# A nanobody against an IDEAL domain-containing protein from Bacillaceae

This site posed a problem of mixed chemistry. Its strands presented hydrophobic side chains among acidic and basic ones, with a helix and loops alongside, so a binder had to cover greasy surface while accommodating the neighboring charges. The target was an IDEAL domain-containing protein from Bacillaceae, and the binder was a nanobody.

Target sequence: MNISGVIRGYMSKNMGVEEFIVHVATLMEKQLKEWDENYEVYVMKLTDYEFIVKNNDTYYGVDISADEIAELQNKNPFALDKKLWIELEHQGLNILRGYGDYLDKVF

Starting nanobody: QVQLQESGGGLVQPGGSLRLSCAASGFTSSIALERWYRQAPGEEREFVAFIDNRGGGTNYADSVKGRFTISRDNGKNTLYLQMNSLKPEDTAVYFCVAIRKYSLNSWGQGTQVTVSS

A model of the two together, with the target as the first chain:
Amino acid sequence: MNISGVIRGYMSKNMGVEEFIVHVATLMEKQLKEWDENYEVYVMKLTDYEFIVKNNDTYYGVDISADEIAELQNKNPFALDKKLWIELEHQGLNILRGYGDYLDKVF
Amino acid sequence: QVQLQESGGGLVQPGGSLRLSCAASGFTSSIALERWYRQAPGEEREFVAFIDNRGGGTNYADSVKGRFTISRDNGKNTLYLQMNSLKPEDTAVYFCVAIRKYSLNSWGQGTQVTVSS
């Protein structure tokens, strides 16, 4: 998946925390679906956020607070994506090569 | 807009049973209807039970494990919670939640469960 760093920079500056994590979830789902169309990504909000990745009978969940989302969002345009990808990999998600520059911009 | 209707709450004596239902409608995109939460007066909502629609795996809060059973009717988009051996500390408003793609989760109005002698 290809992504514009300039457009992402604009979005990260102008979106609220809730909009931004939902946007990141949408893009990460697109990247995951390059590897397996059965991947689905959901965001659950209660007190904190849970970033949910499902694939058939596999379930990954990453908990993250609004404060941490805001911190990563302000750090750089792809800091939130990187945090989420690393946490998913720690839970056993296999990160493969993408068909474009998105993962190169994240890592 | 997703609409959630919880039902099956009521007043029950300690040791009694109730079965809660949650029906989802009004959605045009994929939803995950997999979870029950509850909220006692003056407290935050807390997790009760989870069922994975794909693999049938379940998870429960420690306080309800062995007493509550979550289930789902895949054909009806309806989530259930069978509650047995009810205790006064189970008194709460019970909510199902729908998690939508490309948006945040939606909550129902809840159904009141009261366990009192």

All structures and binding changes described here were computed, and none was measured at the bench. Residues are numbered sequentially along each chain, without an antibody numbering scheme. Every swap was made in the binder, and each mutant was compared with the parent sequence, meaning the best design up to that point.

## 1. N105Y

With N105Y, predicted affinity fell sharply. Asn105, in CDR3, had lain against the target's Met44 and Lys45 and hydrogen-bonded to the Lys45 backbone. The mutant had no reliable pose, suggesting that tyrosine could not reproduce this close polar fit against the strand.

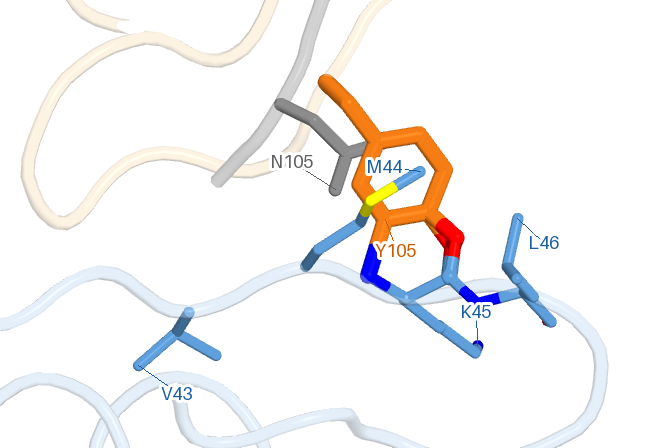
N105Y beside target Val43, Met44, Lys45 and Leu46, with the old side chain gray, the new one orange and target residues blue. The close-ups each come from a single predicted structure, whose polar contacts are dashed; the text goes by what most predictions agree on, which may be fewer bonds.

## 2. R54Q and L104Y

Together, R54Q and L104Y gave a poorer predicted binder. In CDR2, Arg54 had formed a salt bridge with target Glu40 and a hydrogen bond to the backbone of target Asn38. In CDR3, Leu104 had nestled among the target's Glu18, Val22, Val43 and Lys45. The mutant could not be placed confidently, and either lost charge or added bulk might have been responsible.

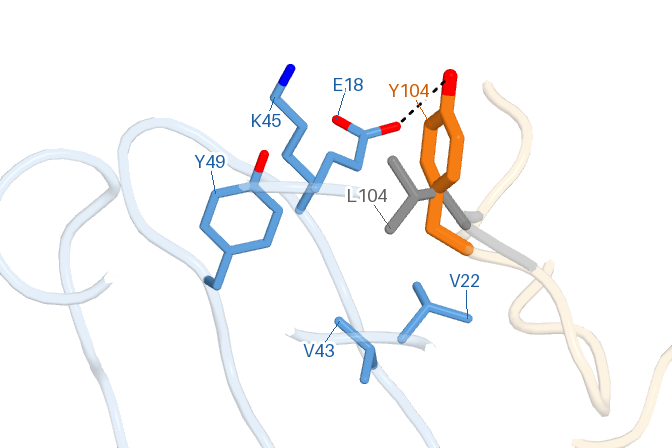
L104Y among target Glu18, Val22, Val43, Lys45 and Tyr49.

## 3. R35H

R35H lowered predicted affinity greatly. Arg35, in CDR1, had paired with target Glu50 and hydrogen-bonded to target Tyr59. Histidine, shorter and mostly neutral, probably could not maintain the ion pair, and no dependable pose emerged.

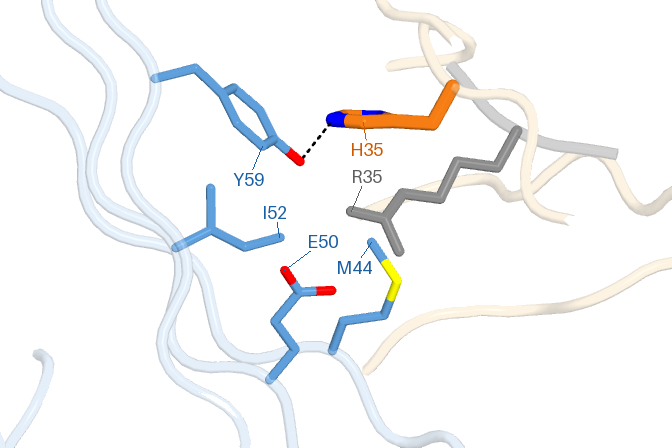
R35H near target Met44, Glu50, Ile52 and Tyr59.

## 4. I31V and N105I

The mutant carrying I31V and N105I was a much poorer predicted binder. Ile31, in CDR1, had only grazed target Tyr42, whereas Asn105 had bonded to the target backbone. The pose became uncertain, with the loss of asparagine the likelier cause, as in mutant 1.

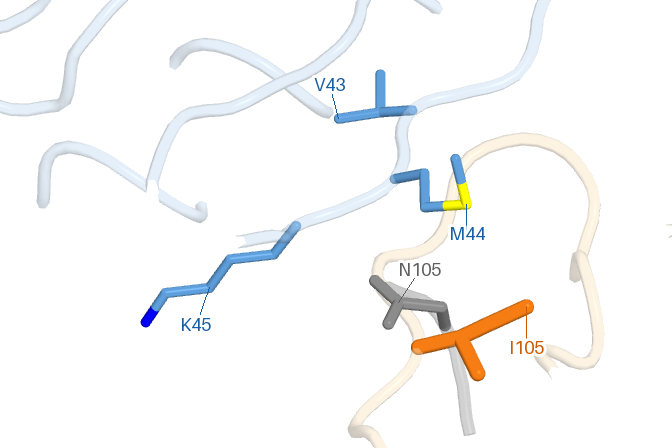
N105I beside target Val43, Met44 and Lys45.

## 5. A32G and G57I

Predicted affinity rose markedly with A32G and G57I, and this mutant became the parent sequence. In CDR1, Gly32 largely gave up alanine's contact with target Tyr42, while neighboring Leu33 now settled against the target's Tyr42 and Ile52. In CDR2, Ile57 reached target Asp57, where glycine had made no lasting contact.

Polar links were lost, including those from binder Glu34 to target Lys54 and from binder Arg35 to target Tyr59. Better packing apparently outweighed them, though neither swap was tested alone.

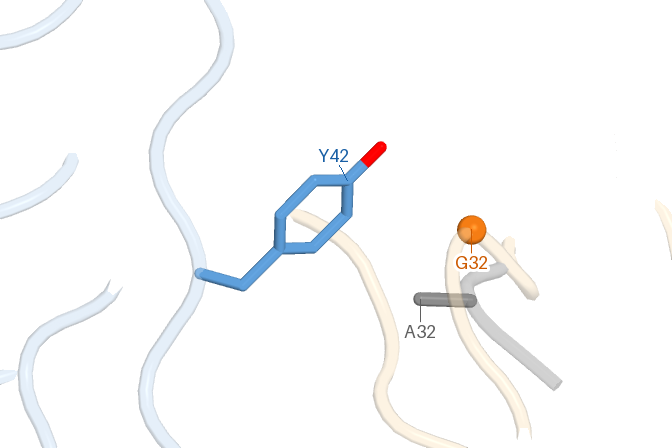
A32G next to target Tyr42.

## 6. Y102L

Y102L made a poorer predicted binder. Tyr102, in CDR3, had rested on Thr26 and Glu29 of the target helix and hydrogen-bonded to Glu29. Leucine kept only the Thr26 contact, which suggested that tyrosine's reach and hydroxyl group mattered.

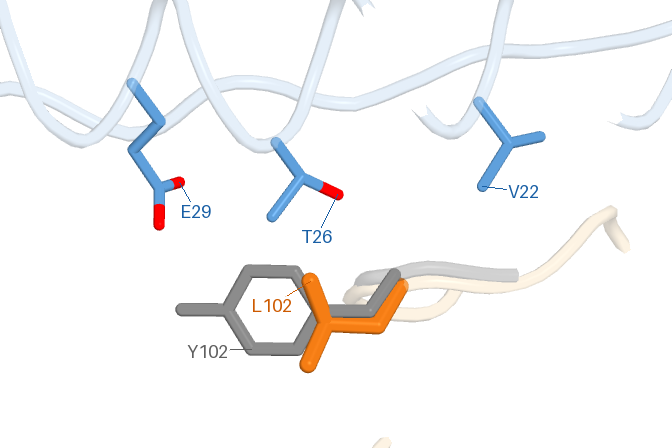
Y102L near target Val22, Thr26 and Glu29.

## 7. K101R

K101R left predicted affinity essentially unchanged and was not retained. At this CDR3 position, arginine behaved like lysine: it paired with target Glu29, lay against target Glu40 and Tyr42, and stayed near the like charge of target Lys33. Either long cation seemed to serve.

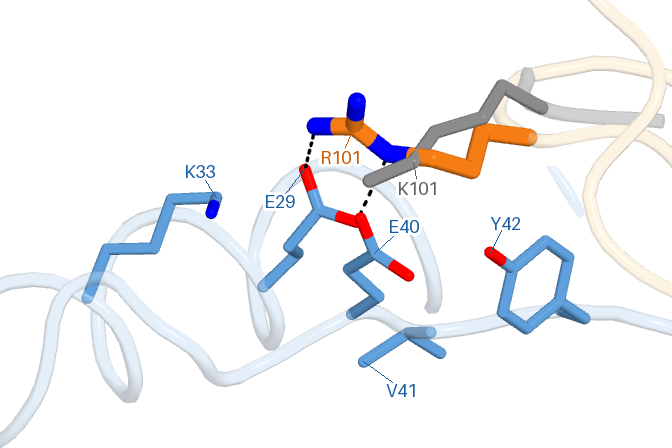
K101R among target Glu29, Lys33, Glu40 and Tyr42.

## 8. R54S

Predicted affinity rose with R54S, which was carried forward. In this parent sequence, Arg54 no longer had a stable partner, and serine found none either, so the contacts did not explain the gain. Removing an unpaired positive charge near target Lys54 may have helped.

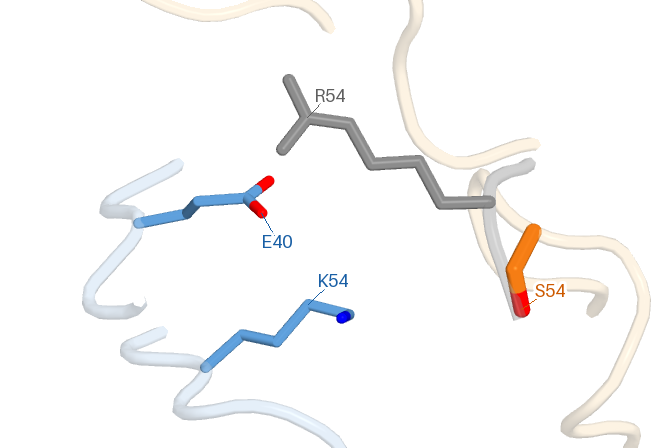
R54S near target Glu40 and Lys54.

## 9. R35N and I99L

Combining R35N with I99L brought a steep fall in predicted affinity. Asn35 lost the salt bridge to target Glu50, and binder Leu33 left target Ile52. In CDR3, Leu99 still covered the target's Tyr42 and Met44, as isoleucine had. The missing ion pair was a plausible cause, although leucine's different branching could have contributed.

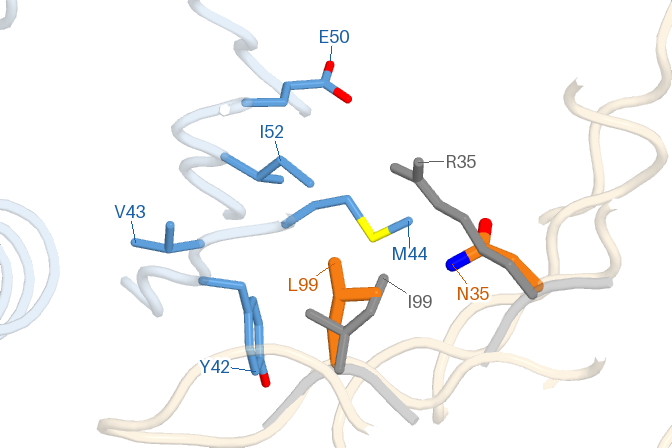
I99L and R35N near target Tyr42, Met44, Glu50 and Ile52.

## 10. G55T and R100L

G55T with R100L yielded a better predicted binder and the new parent sequence. Thr55, in CDR2, brushed the target's Lys54, Asn56, Asp57 and Tyr59, while Leu100, in CDR3, only skimmed target Tyr42, as arginine had.

The clearer changes lay elsewhere. Binder Asp52 escaped the like charge of target Asp57, gaining a salt bridge to target Lys54 and a hydrogen bond to target Tyr59, while binder Lys101 lost its pairing with target Glu29. The benefit therefore seemed indirect and could not be assigned to one swap.

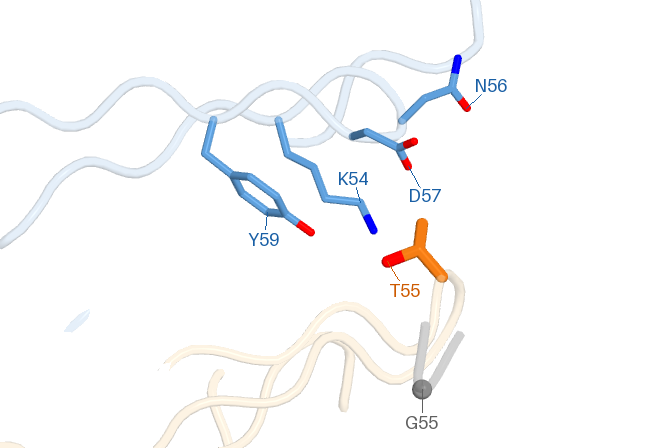
G55T near target Lys54, Asn56, Asp57 and Tyr59, with the old binder laid onto the new pose.

## 11. R35S

R35S reduced predicted affinity. Serine made no steady contact with the target, and the salt bridge to target Glu50 disappeared with no other evident change. This single swap gave the clearest evidence for that ion pair's value.

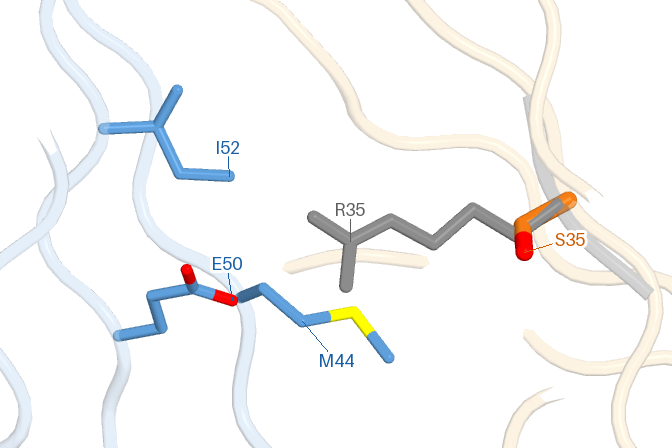
R35S near target Met44, Glu50 and Ile52.

## 12. D52N and S103D

Predicted affinity dropped steeply with D52N and S103D. The first swap neutralized the CDR2 partner of target Lys54. The second put a charge in CDR3 where serine had lightly touched the target's hydrophobic Val22 and Val43. Either could have been costly, and the pose was too uncertain to tell.

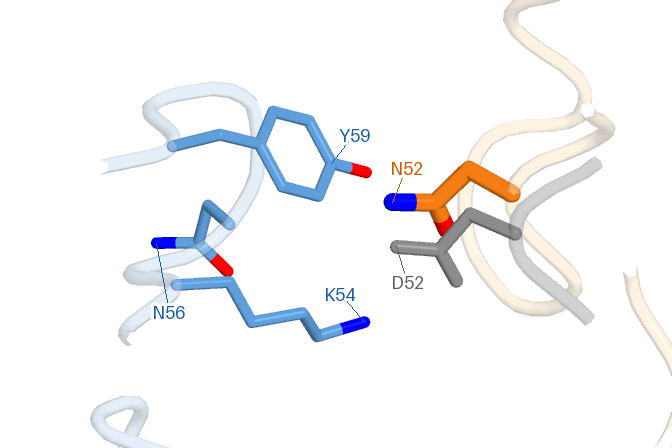
D52N near target Lys54, Asn56 and Tyr59, with the mutant laid onto the earlier design's pose.

## 13. R35G and L104I

The R35G and L104I mutant was a poorer predicted binder. Ile104 kept leucine's contacts, which by now included target Tyr49. Gly35, however, could not pair with target Glu50, and binder Phe50 lost its packing against target Tyr59. The resemblance to mutant 11 pointed toward the missing arginine.

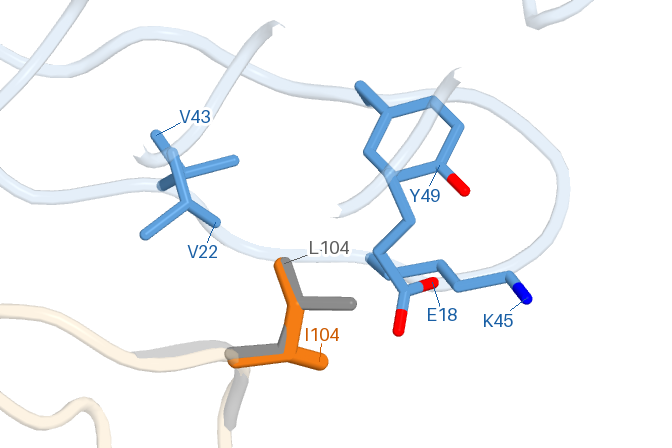
L104I among target Glu18, Val22, Val43, Lys45 and Tyr49.

## 14. Y102A and N105W

A large fall in predicted affinity followed Y102A and N105W. Alanine removed the ring and hydroxyl that had met target Thr26 and Glu29, and tryptophan put bulk where asparagine had bonded to the backbone of target Lys45. No trustworthy pose was found, consistent with earlier losses at both positions.

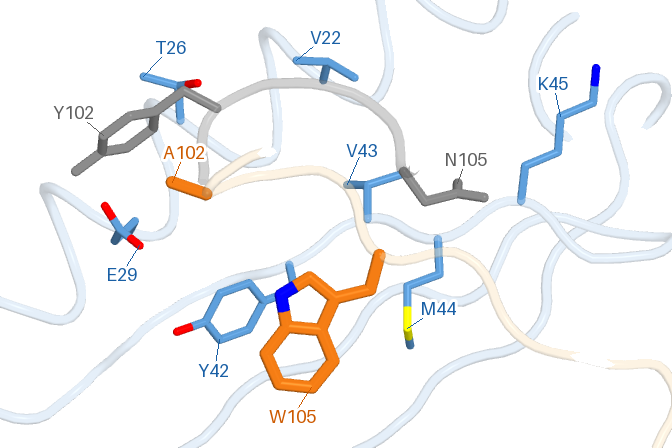
N105W and Y102A near target Thr26, Glu29, Met44 and Lys45.

## 15. K101D and L104N

K101D and L104N produced a far poorer predicted binder. Lys101 had been paired with target Glu40, so aspartate presumably turned attraction into repulsion. Asn104 brought a polar amide to the patch around target Val22 and Val43. The mutant lacked a convincing pose, and the two effects could not be separated.

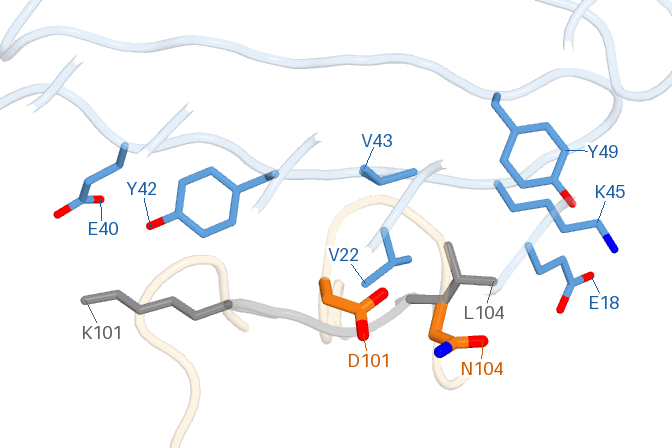
L104N and K101D near target Val22, Glu40, Tyr42 and Val43, with the mutant laid onto the earlier design's pose.

## 16. F50Y and L104F

With F50Y and L104F, predicted affinity fell a long way. In CDR2, Tyr50 kept little of phenylalanine's packing against target Tyr59. Phe104 retained leucine's partners and also reached target Ile21, but binder Tyr102 no longer packed against target Glu29. The larger ring may have displaced CDR3.

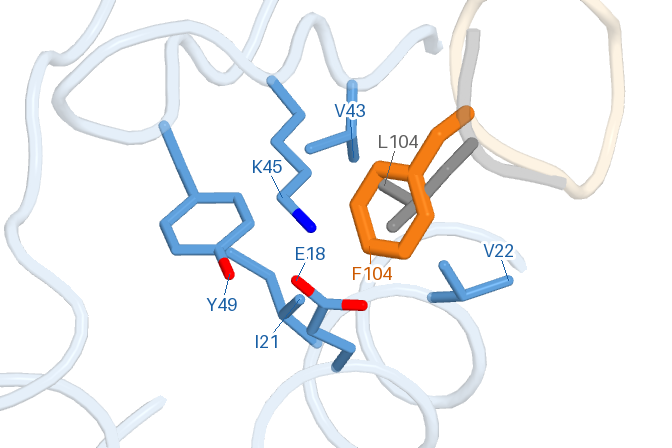
L104F among target Glu18, Ile21, Val22, Val43, Lys45 and Tyr49.

## 17. F50Y and L104V

Pairing F50Y with L104V lowered predicted affinity. Tyr50 again made only glancing contact with target Tyr59, and Val104 reached only target Glu18, apparently too short to fill the patch. Because mutant 16 shared F50Y and fared worse, valine seemed less harmful here than phenylalanine, despite touching less of the target.

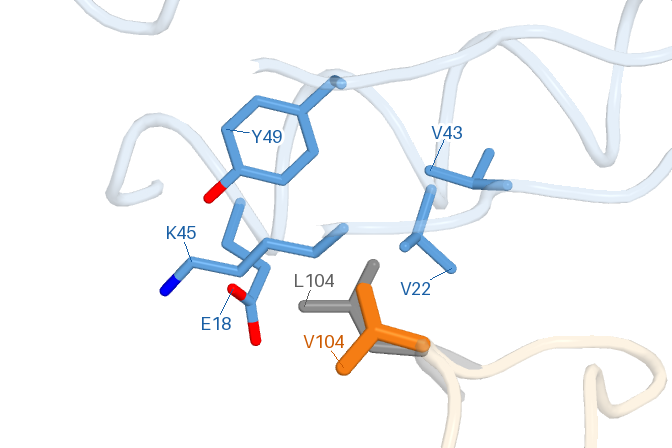
L104V near target Glu18, Val22, Val43, Lys45 and Tyr49.

## 18. L33S and L104G

L33S with L104G gave a much poorer predicted binder. Leu33 had covered the target's Tyr42 and Ile52, and Leu104 had filled the patch between helix and strands. Stripping hydrophobic bulk from both probably explained why no firm pose remained.

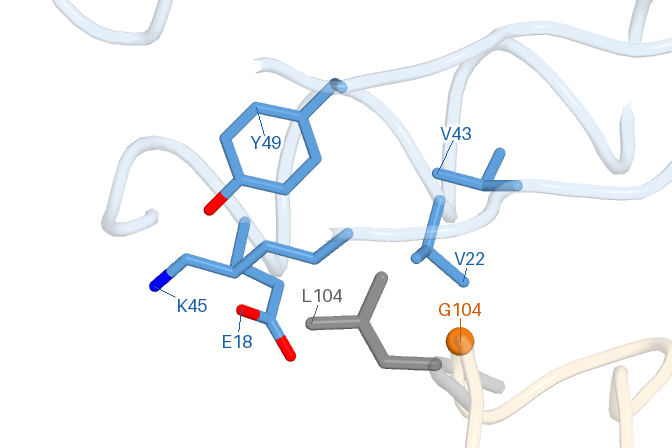
L104G near target Glu18, Val22, Val43, Lys45 and Tyr49.

## The final design

The best design was mutant 10, which carried A32G, R54S, G55T, G57I and R100L. It was a far better predicted binder than the starting nanobody, and its interface was modelled with confidence.

Final nanobody: QVQLQESGGGLVQPGGSLRLSCAASGFTSSIGLERWYRQAPGEEREFVAFIDNSTGITNYADSVKGRFTISRDNGKNTLYLQMNSLKPEDTAVYFCVAILKYSLNSWGQGTQVTVSS

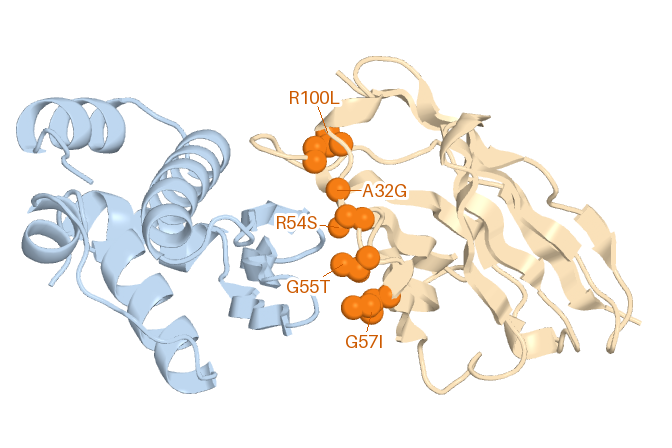
The whole final complex, with the target pale blue, the binder pale orange and side chains that differ from the start shown as orange spheres.

## What this target wants from a binder

The predictions favored hydrophobic cover across the target's strands. Binder Leu33 and Ile99 lay over target Tyr42, while binder Tyr37, Val97, Ile99 and Trp107 surrounded target Met44. Binder Phe50 and Ile57 met target Tyr59. Position 104 appeared to need a medium aliphatic side chain, with leucine preferred and isoleucine keeping its contacts, although every swap there was accompanied by another.

Around this core, the predictions favored matched polar partners: binder Arg35 for target Glu50, binder Asp52 for target Lys54, and lysine or arginine at binder position 101 near target Glu29 and Glu40. They also favored binder Tyr102 against target Glu29 and binder Asn105 at the backbone of target Lys45. A small residue suited binder position 54, where serine hydrogen-bonded to target Lys54 in the final model.

The changes to avoid, on these predictions, were replacing Arg35 or Tyr102 and putting a bulky or hydrophobic residue at position 105. Less certainly, because the evidence came from paired swaps, the predictions also disfavored losing the charges at 52 and 101, adding a hydroxyl to Phe50, shrinking Leu33, and making position 104 aromatic, polar or small.